# Fitting a helical minibinder to ubiquitin-related modifier 1

This site on ubiquitin-related modifier 1 posed a mixed chemical problem: exposed hydrophobic side chains on its strands lay beside a cluster of carboxylates. A binder had to cover the nonpolar surface while accommodating charges that are costly to remove from water.

Target sequence: MSITVDVEFSGGLELIMKDKVRQATVSLPATADGKPTTVRQVILYVRDNLVADKPQLFSTENTVRPGVLVMINDSDWEVEGENDYQVQDKDKVLFISTMHGG

Starting minibinder, 87 residues: SNEEAFEEFKEERLRLKQTLLQYLRSLIDNPYGEKHDEVKEAGEETLRELRDLVESYARSIEGEEPPEELIKGMYVVFLASKELAQQ

Predicted complex (target, then binder):
Amino acid sequence: MSITVDVEFSGGLELIMKDKVRQATVSLPATADGKPTTVRQVILYVRDNLVADKPQLFSTENTVRPGVLVMINDSDWEVEGENDYQVQDKDKVLFISTMHGG
Amino acid sequence: SNEEAFEEFKEERLRLKQTLLQYLRSLIDNPYGEKHDEVKEAGEETLRELRDLVESYARSIEGEEPPEELIKGMYVVFLASKELAQQ
């Protein structure tokens, strides 16, 4: 069983993405390690599969770099539970960051 | 109290950040939208409110180590300012 998440990049973050894409569709299993898939798994997927170079400009070991702003649909991820937000099919996740280090 | 001031700062920072990001999302999704200029202006006003909140709180704790919430507020002001300028 899988879910589909649309990811978007802005603020210059698209410049480190493969083919400099501004958006992509990510397919993930609905569960990971026996737990519901969260936005953390989306972040790790983006780092491992969509970043062309210097993935540390997007994420740390297990979440986005501190200077990356995250919106889930129309809401700030900070009010949705941050990394622990359980993603739903057809969610949209926007990542915004300048390419200057945080 | 200091604890009340900090909690009020936290609540207002989150509210303003949420509003600001909603405006940014709208601008990014609709760069040529009918209300683009109005949304950008609203975003800029929200950014000014957040900046004022952050600066006011920073002055109130001058000489103390800034809490994580203040550092987050400063960074959001910086990032949102750069993103809004590109819209």

All structures and outcomes here were computed by a structure prediction model, without experimental confirmation. Each mutant carried one substitution in the binder and was compared with the parent sequence, meaning the best design up to that point.

## 1. Phe78Asp

Phe78Asp, in helix 3, ranked higher and became the parent sequence. The phenylalanine had only grazed target Thr98, and the aspartate made no lasting contact. Elsewhere, binder Lys72 gained a salt bridge to target Glu82, but the contacts at position 78 did not explain the improvement.

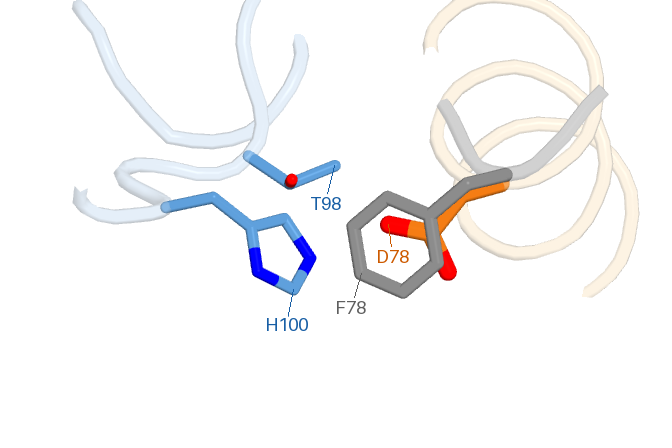
Phe78Asp, with the old side chain in gray, the new one in orange, and target Thr98 and His100 in blue. In every panel, a dashed line is a polar contact in that particular model; only those that persist from model to model count as bonds in the text.

## 2. Arg13Tyr

Arg13Tyr, in helix 1, ranked far lower and was dropped. Arginine's salt bridge to target Glu78 gave way to a hydrogen bond and packing, while binder Glu83 lost its hydrogen bond to target Ser10. Losing the charge pair may have mattered in this particular background.

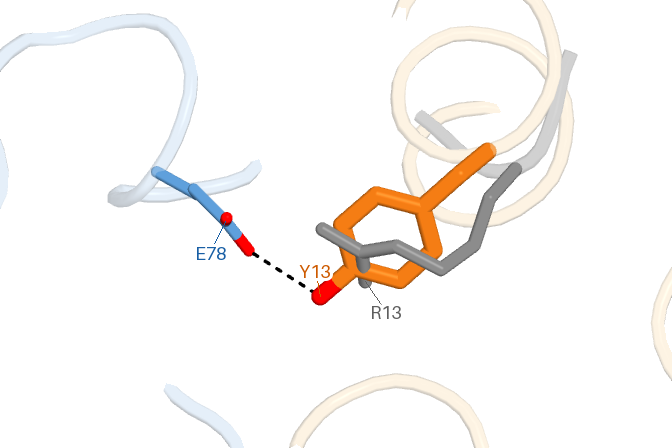
Arg13Tyr beside target Glu78.

## 3. Arg25Thr

The helix 1 substitution Arg25Thr was inferior by the score and was not kept. Arginine had paired with target Glu8 and lain against Met71 and Leu94, whereas threonine reached only Leu94. New packing elsewhere apparently did not compensate.

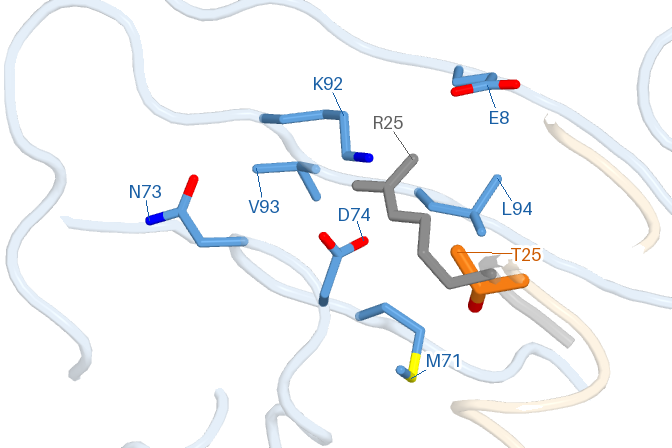
Arg25Thr with target residues including Glu8, Met71 and Leu94.

## 4. Lys17His

Lys17His, also in helix 1, was predicted to bind much more weakly, so lysine stayed. It had formed salt bridges with target Asp76 and Glu78. Histidine, shorter and mostly neutral, touched and hydrogen-bonded to Asp76 alone, probably a poor exchange for a charge between the carboxylates.

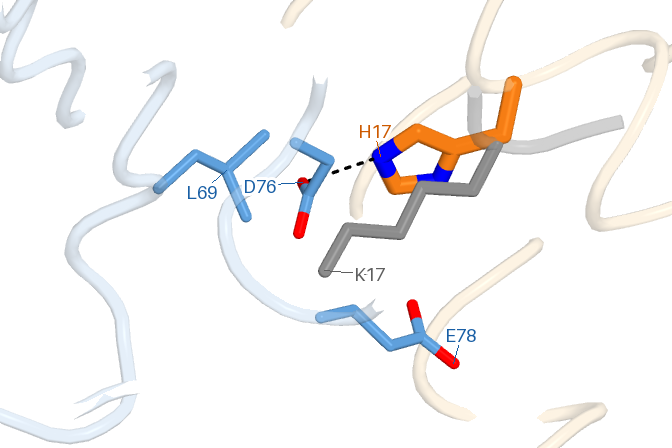
Lys17His near target Leu69, Asp76 and Glu78.

## 5. Glu83Val

Glu83Val, in helix 3, was superior by the score and was carried forward. A hydrogen bond to target Ser10 was traded for packing against Ile96, which plausibly suited a nonpolar neighbor better than a carboxylate. Binder Ile28 also settled against target Ser10 and Ile96, and binder Gln86 hydrogen-bonded to the target's Gly11 backbone.

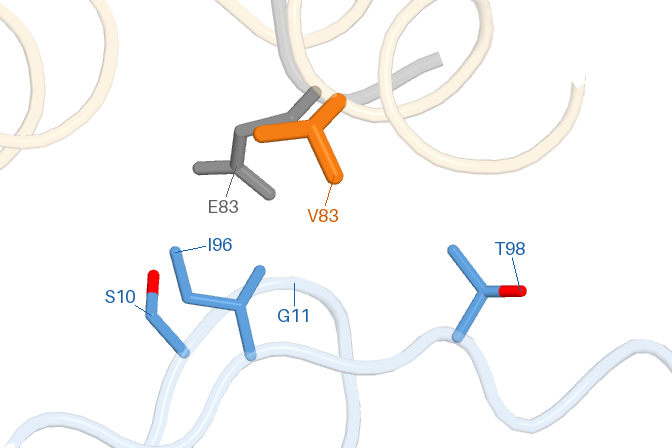
Glu83Val with target Ser10, Gly11, Ile96 and Thr98.

## 6. Ile28Leu

Ile28Leu, in helix 1, left the ranking essentially unchanged and was not adopted. Isoleucine had contacted target Ser10 and Ile96, and leucine retained only Ile96. Similar hydrophobic bulk seemed sufficient, despite some lost contacts elsewhere.

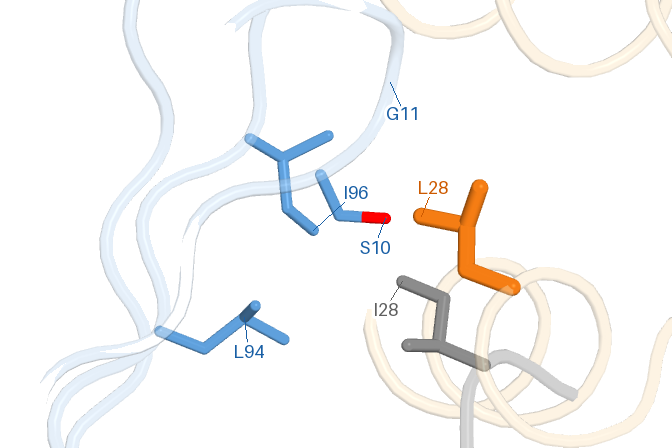
Ile28Leu near target Ser10, Gly11, Leu94 and Ile96.

## 7. Lys17Asn

The Lys17Asn mutant ranked far below the parent sequence and was discarded. Asparagine hydrogen-bonded to target Asp76, but lysine's packing there and its salt bridges to Asp76 and Glu78 disappeared. As with histidine, a neutral hydrogen bond appeared to be an inadequate replacement.

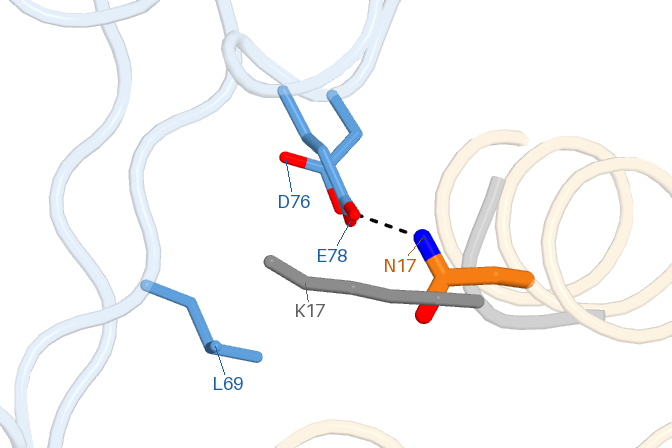
Lys17Asn beside target Leu69, Asp76 and Glu78.

## 8. Lys82Tyr

Weaker binding was predicted for Lys82Tyr, in helix 3, and the parent sequence stood. Lysine had merely brushed target Thr98 and His100, while tyrosine rested against Thr98. The cost may have come from nearby, as binder Val83 lost target Ile96 and binder Gln86 lost target Gly11.

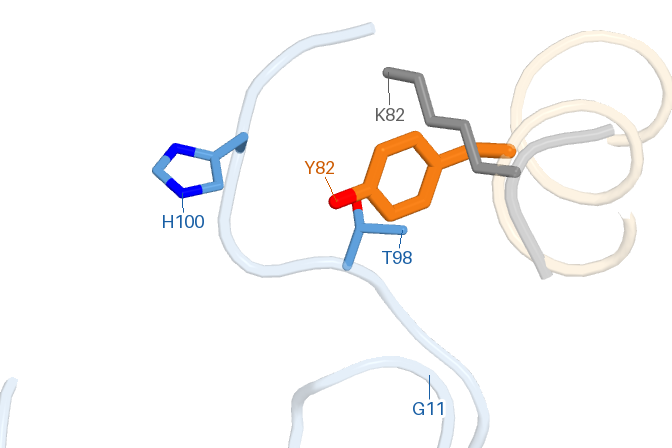
Lys82Tyr with target Gly11, Thr98 and His100.

## 9. Val76Trp

Val76Trp, in helix 3, was far inferior by the score and was dropped. Tryptophan packed against target Leu69, which valine had scarcely reached, but contacts with target Ser10, Pro66 and Gly11 were lost elsewhere. Such scattered losses suggested that the bulky indole had shifted the binder's seating.

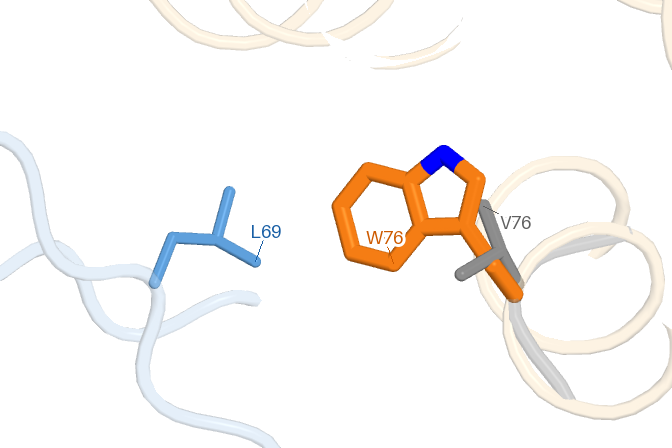
Val76Trp beside target Leu69, with the old binder superimposed on the new pose.

## 10. Arg25Phe

Arg25Phe ranked much lower and was not retained. The ring kept arginine's packing with target Met71 and Leu94 and added Asp74 and Lys92, but the salt bridge to Glu8 vanished. Helix 3 also lost contacts with target Ile96 and Gly11, so a rigid ring may have fitted locally at the wider interface's expense.

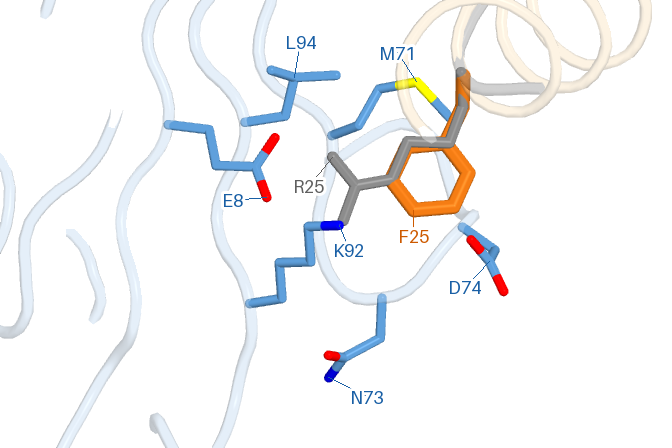
Arg25Phe among target residues including Glu8, Met71, Asp74, Lys92 and Leu94.

## 11. Lys17Trp

Lys17Trp was predicted to bind far more weakly and was set aside. Tryptophan lay against target Leu69 and Asp76 and hydrogen-bonded to the latter, but could not reproduce lysine's salt bridges. Its bulk probably also disturbed its neighbors, since binder Leu21 lost target Leu69 and binder Arg25 lost target Met71.

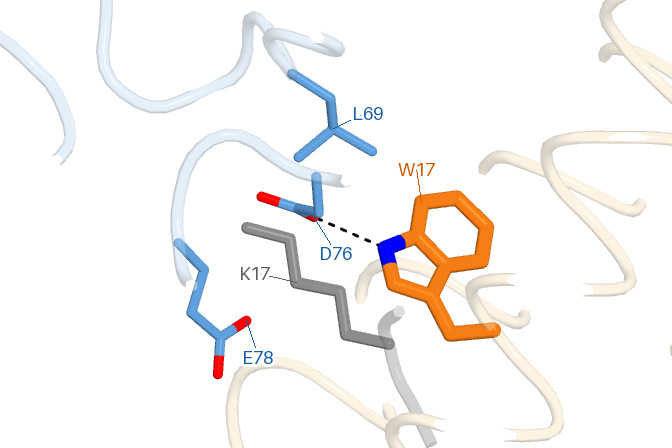
Lys17Trp near target Leu69, Asp76 and Glu78.

## 12. Lys17Arg

By the score, Lys17Arg was greatly inferior, and lysine remained. Arginine preserved the salt bridges to target Asp76 and Glu78 and added packing against Glu78, although binder Val83 lost target Ile96. These contacts did not explain so large a drop. Charge alone was evidently insufficient, and lysine's compact ammonium group may have fitted better than a broad guanidinium.

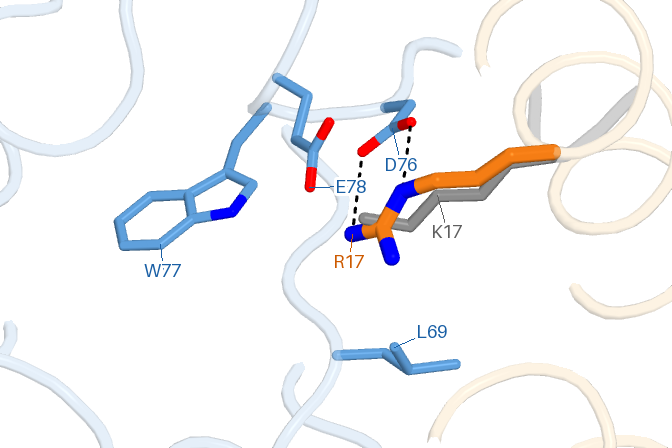
Lys17Arg with target Leu69, Asp76, Trp77 and Glu78.

## 13. Val83Ala

Val83Ala ranked lower, so valine was kept. It had packed against target Ile96, whereas alanine only skimmed Ile96 and Thr98. A methyl group was probably too small to cover this patch, though binder Lys72 also lost its salt bridge to target Glu82.

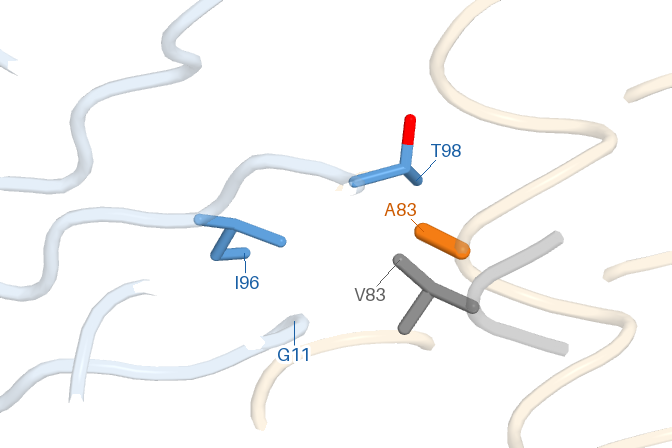
Val83Ala beside target Gly11, Ile96 and Thr98.

## 14. Val83Tyr

Val83Tyr was about level with the parent sequence and did not replace it. Tyrosine maintained the contact with target Ile96, reached Gly11 and hydrogen-bonded to Ser10. These gains may have been offset by binder Gln86 losing its hold on target Gly11.

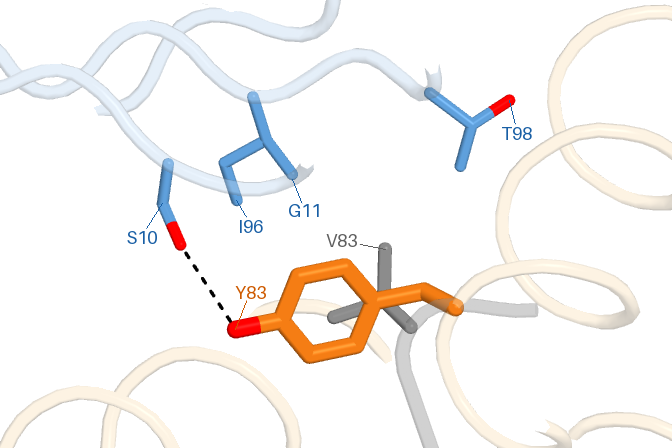
Val83Tyr with target Ser10, Gly11, Ile96 and Thr98.

## 15. Arg13Tyr

Arg13Tyr, now tested with binder Val83 present, made no appreciable difference to the ranking, and arginine stayed. The salt bridge to target Glu78 again became a hydrogen bond plus packing. The same local exchange had accompanied a large drop in mutant 2, so its effect seemed to depend on the surrounding sequence.

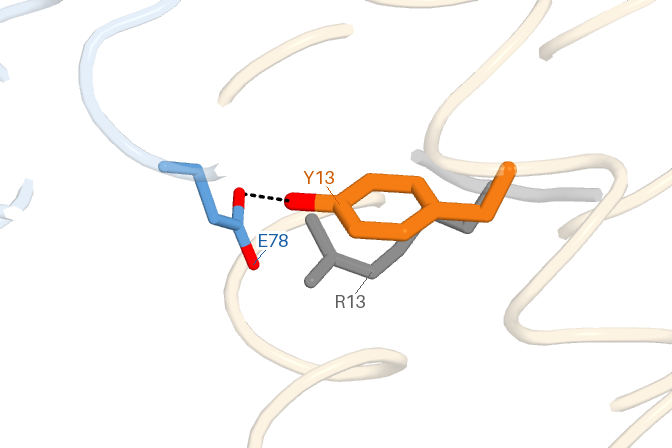
Arg13Tyr next to target Glu78.

## 16. Tyr32Asp

The loop substitution Tyr32Asp ranked about the same and was not carried forward. Neither side chain touched the target consistently, which was in keeping with the neutral result.

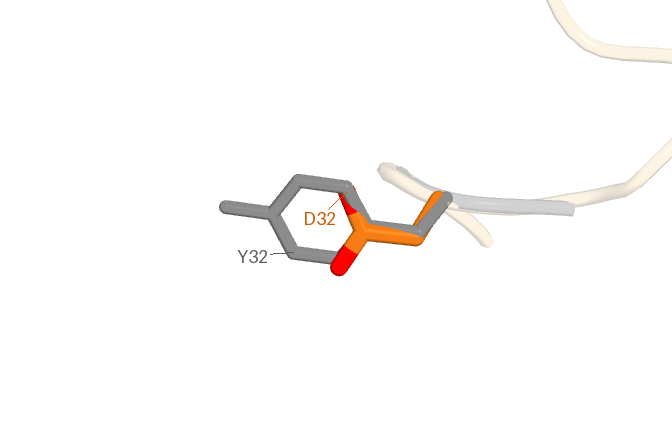
Tyr32Asp, with no target residue near enough to show.

## 17. Leu79Thr

Leu79Thr, in helix 3, was predicted to bind more tightly and became the parent sequence. Leucine had contacted target Leu69, Ser97 and Thr98. Threonine kept Leu69 and hydrogen-bonded to the Gly67 backbone, a plausible match for a spot where hydrophobic surface met a loop. Its smaller size may also have let binder Tyr75 settle against target Gly67, and binder Val76 against target Leu69.

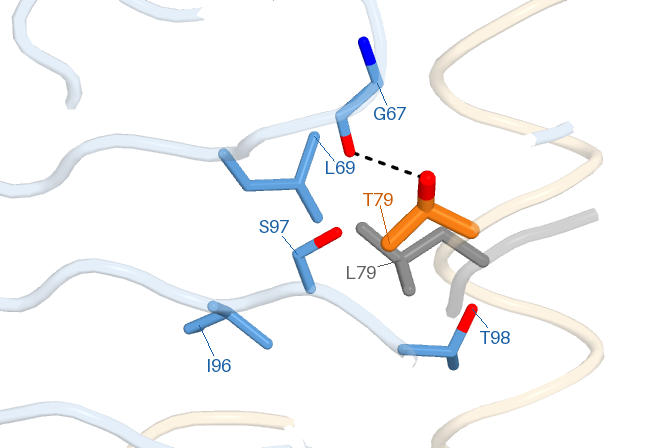
Leu79Thr with target Gly67, Leu69, Ile96, Ser97 and Thr98.

## 18. Val76Asn

Predicted binding was about unchanged for Val76Asn, so valine remained. Valine's packing against target Leu69 dwindled to a glancing contact, and binder Glu69 approached the like-charged target Glu78. Together with the tryptophan result, this suggested that modest size mattered more here than hydrophobicity.

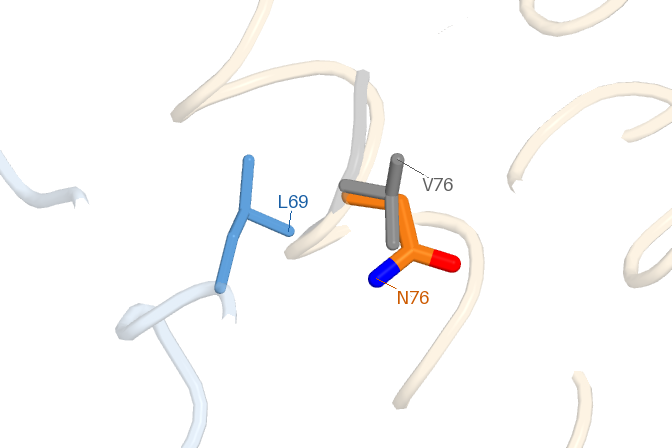
Val76Asn beside target Leu69.

## 19. Arg25Val

Arg25Val ranked on a par with the parent sequence, which was retained. By now arginine was paired with target Asp74 instead of Glu8, and valine gave up that bridge while still touching Met71. Keeping Met71 covered without a bulky ring may have sufficed, although threonine and phenylalanine had been tested in different backgrounds.

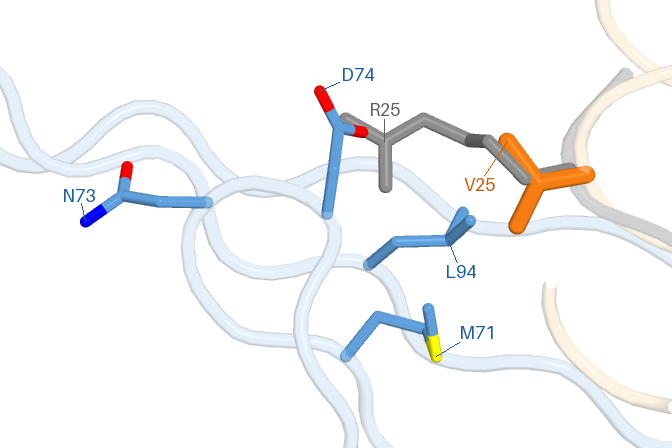
Arg25Val near target Met71, Asn73, Asp74 and Leu94.

## What the predictions favored

The best design was mutant 17, which combined Phe78Asp, Glu83Val and Leu79Thr. It ranked far above the start, and its interface was modelled with confidence.

Final sequence: SNEEAFEEFKEERLRLKQTLLQYLRSLIDNPYGEKHDEVKEAGEETLRELRDLVESYARSIEGEEPPEELIKGMYVVDTASKVLAQQ

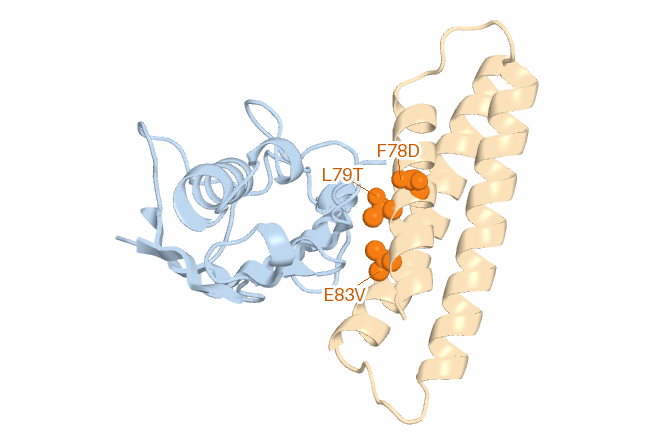
The final complex, with the target in pale blue, the binder in pale orange, and side chains that differ from the start as orange spheres.

On the acidic side of the site, the predictions favored well-placed positive charges. Binder Lys17, bridging target Asp76 and Glu78, was the least forgiving position tested, as every replacement ranked far lower, even arginine. Binder Arg13 also paired with Glu78, though its importance depended on the background. Binder Lys72 bridged target Glu78 and Glu82 but was never varied.

Across the strands, the predictions favored enough nonpolar surface to cover target Ile96: valine or tyrosine at binder position 83, and isoleucine or leucine at 28. Arginine or valine at binder position 25 served against target Met71. Threonine was preferred at binder position 79, where it reached both target Leu69 and the Gly67 backbone. At the periphery, binder position 78 did better with aspartate than phenylalanine, for reasons the contacts left open.

The changes to avoid in the binder were replacing Lys17, placing glutamate or alanine at 83 or threonine at 25, and introducing the aromatic rings tested at 25, 76 and 82. Each of those rings gained local packing while contacts disappeared elsewhere, so the predictions favored side chains that fitted their own spot and left the rest of the interface seated.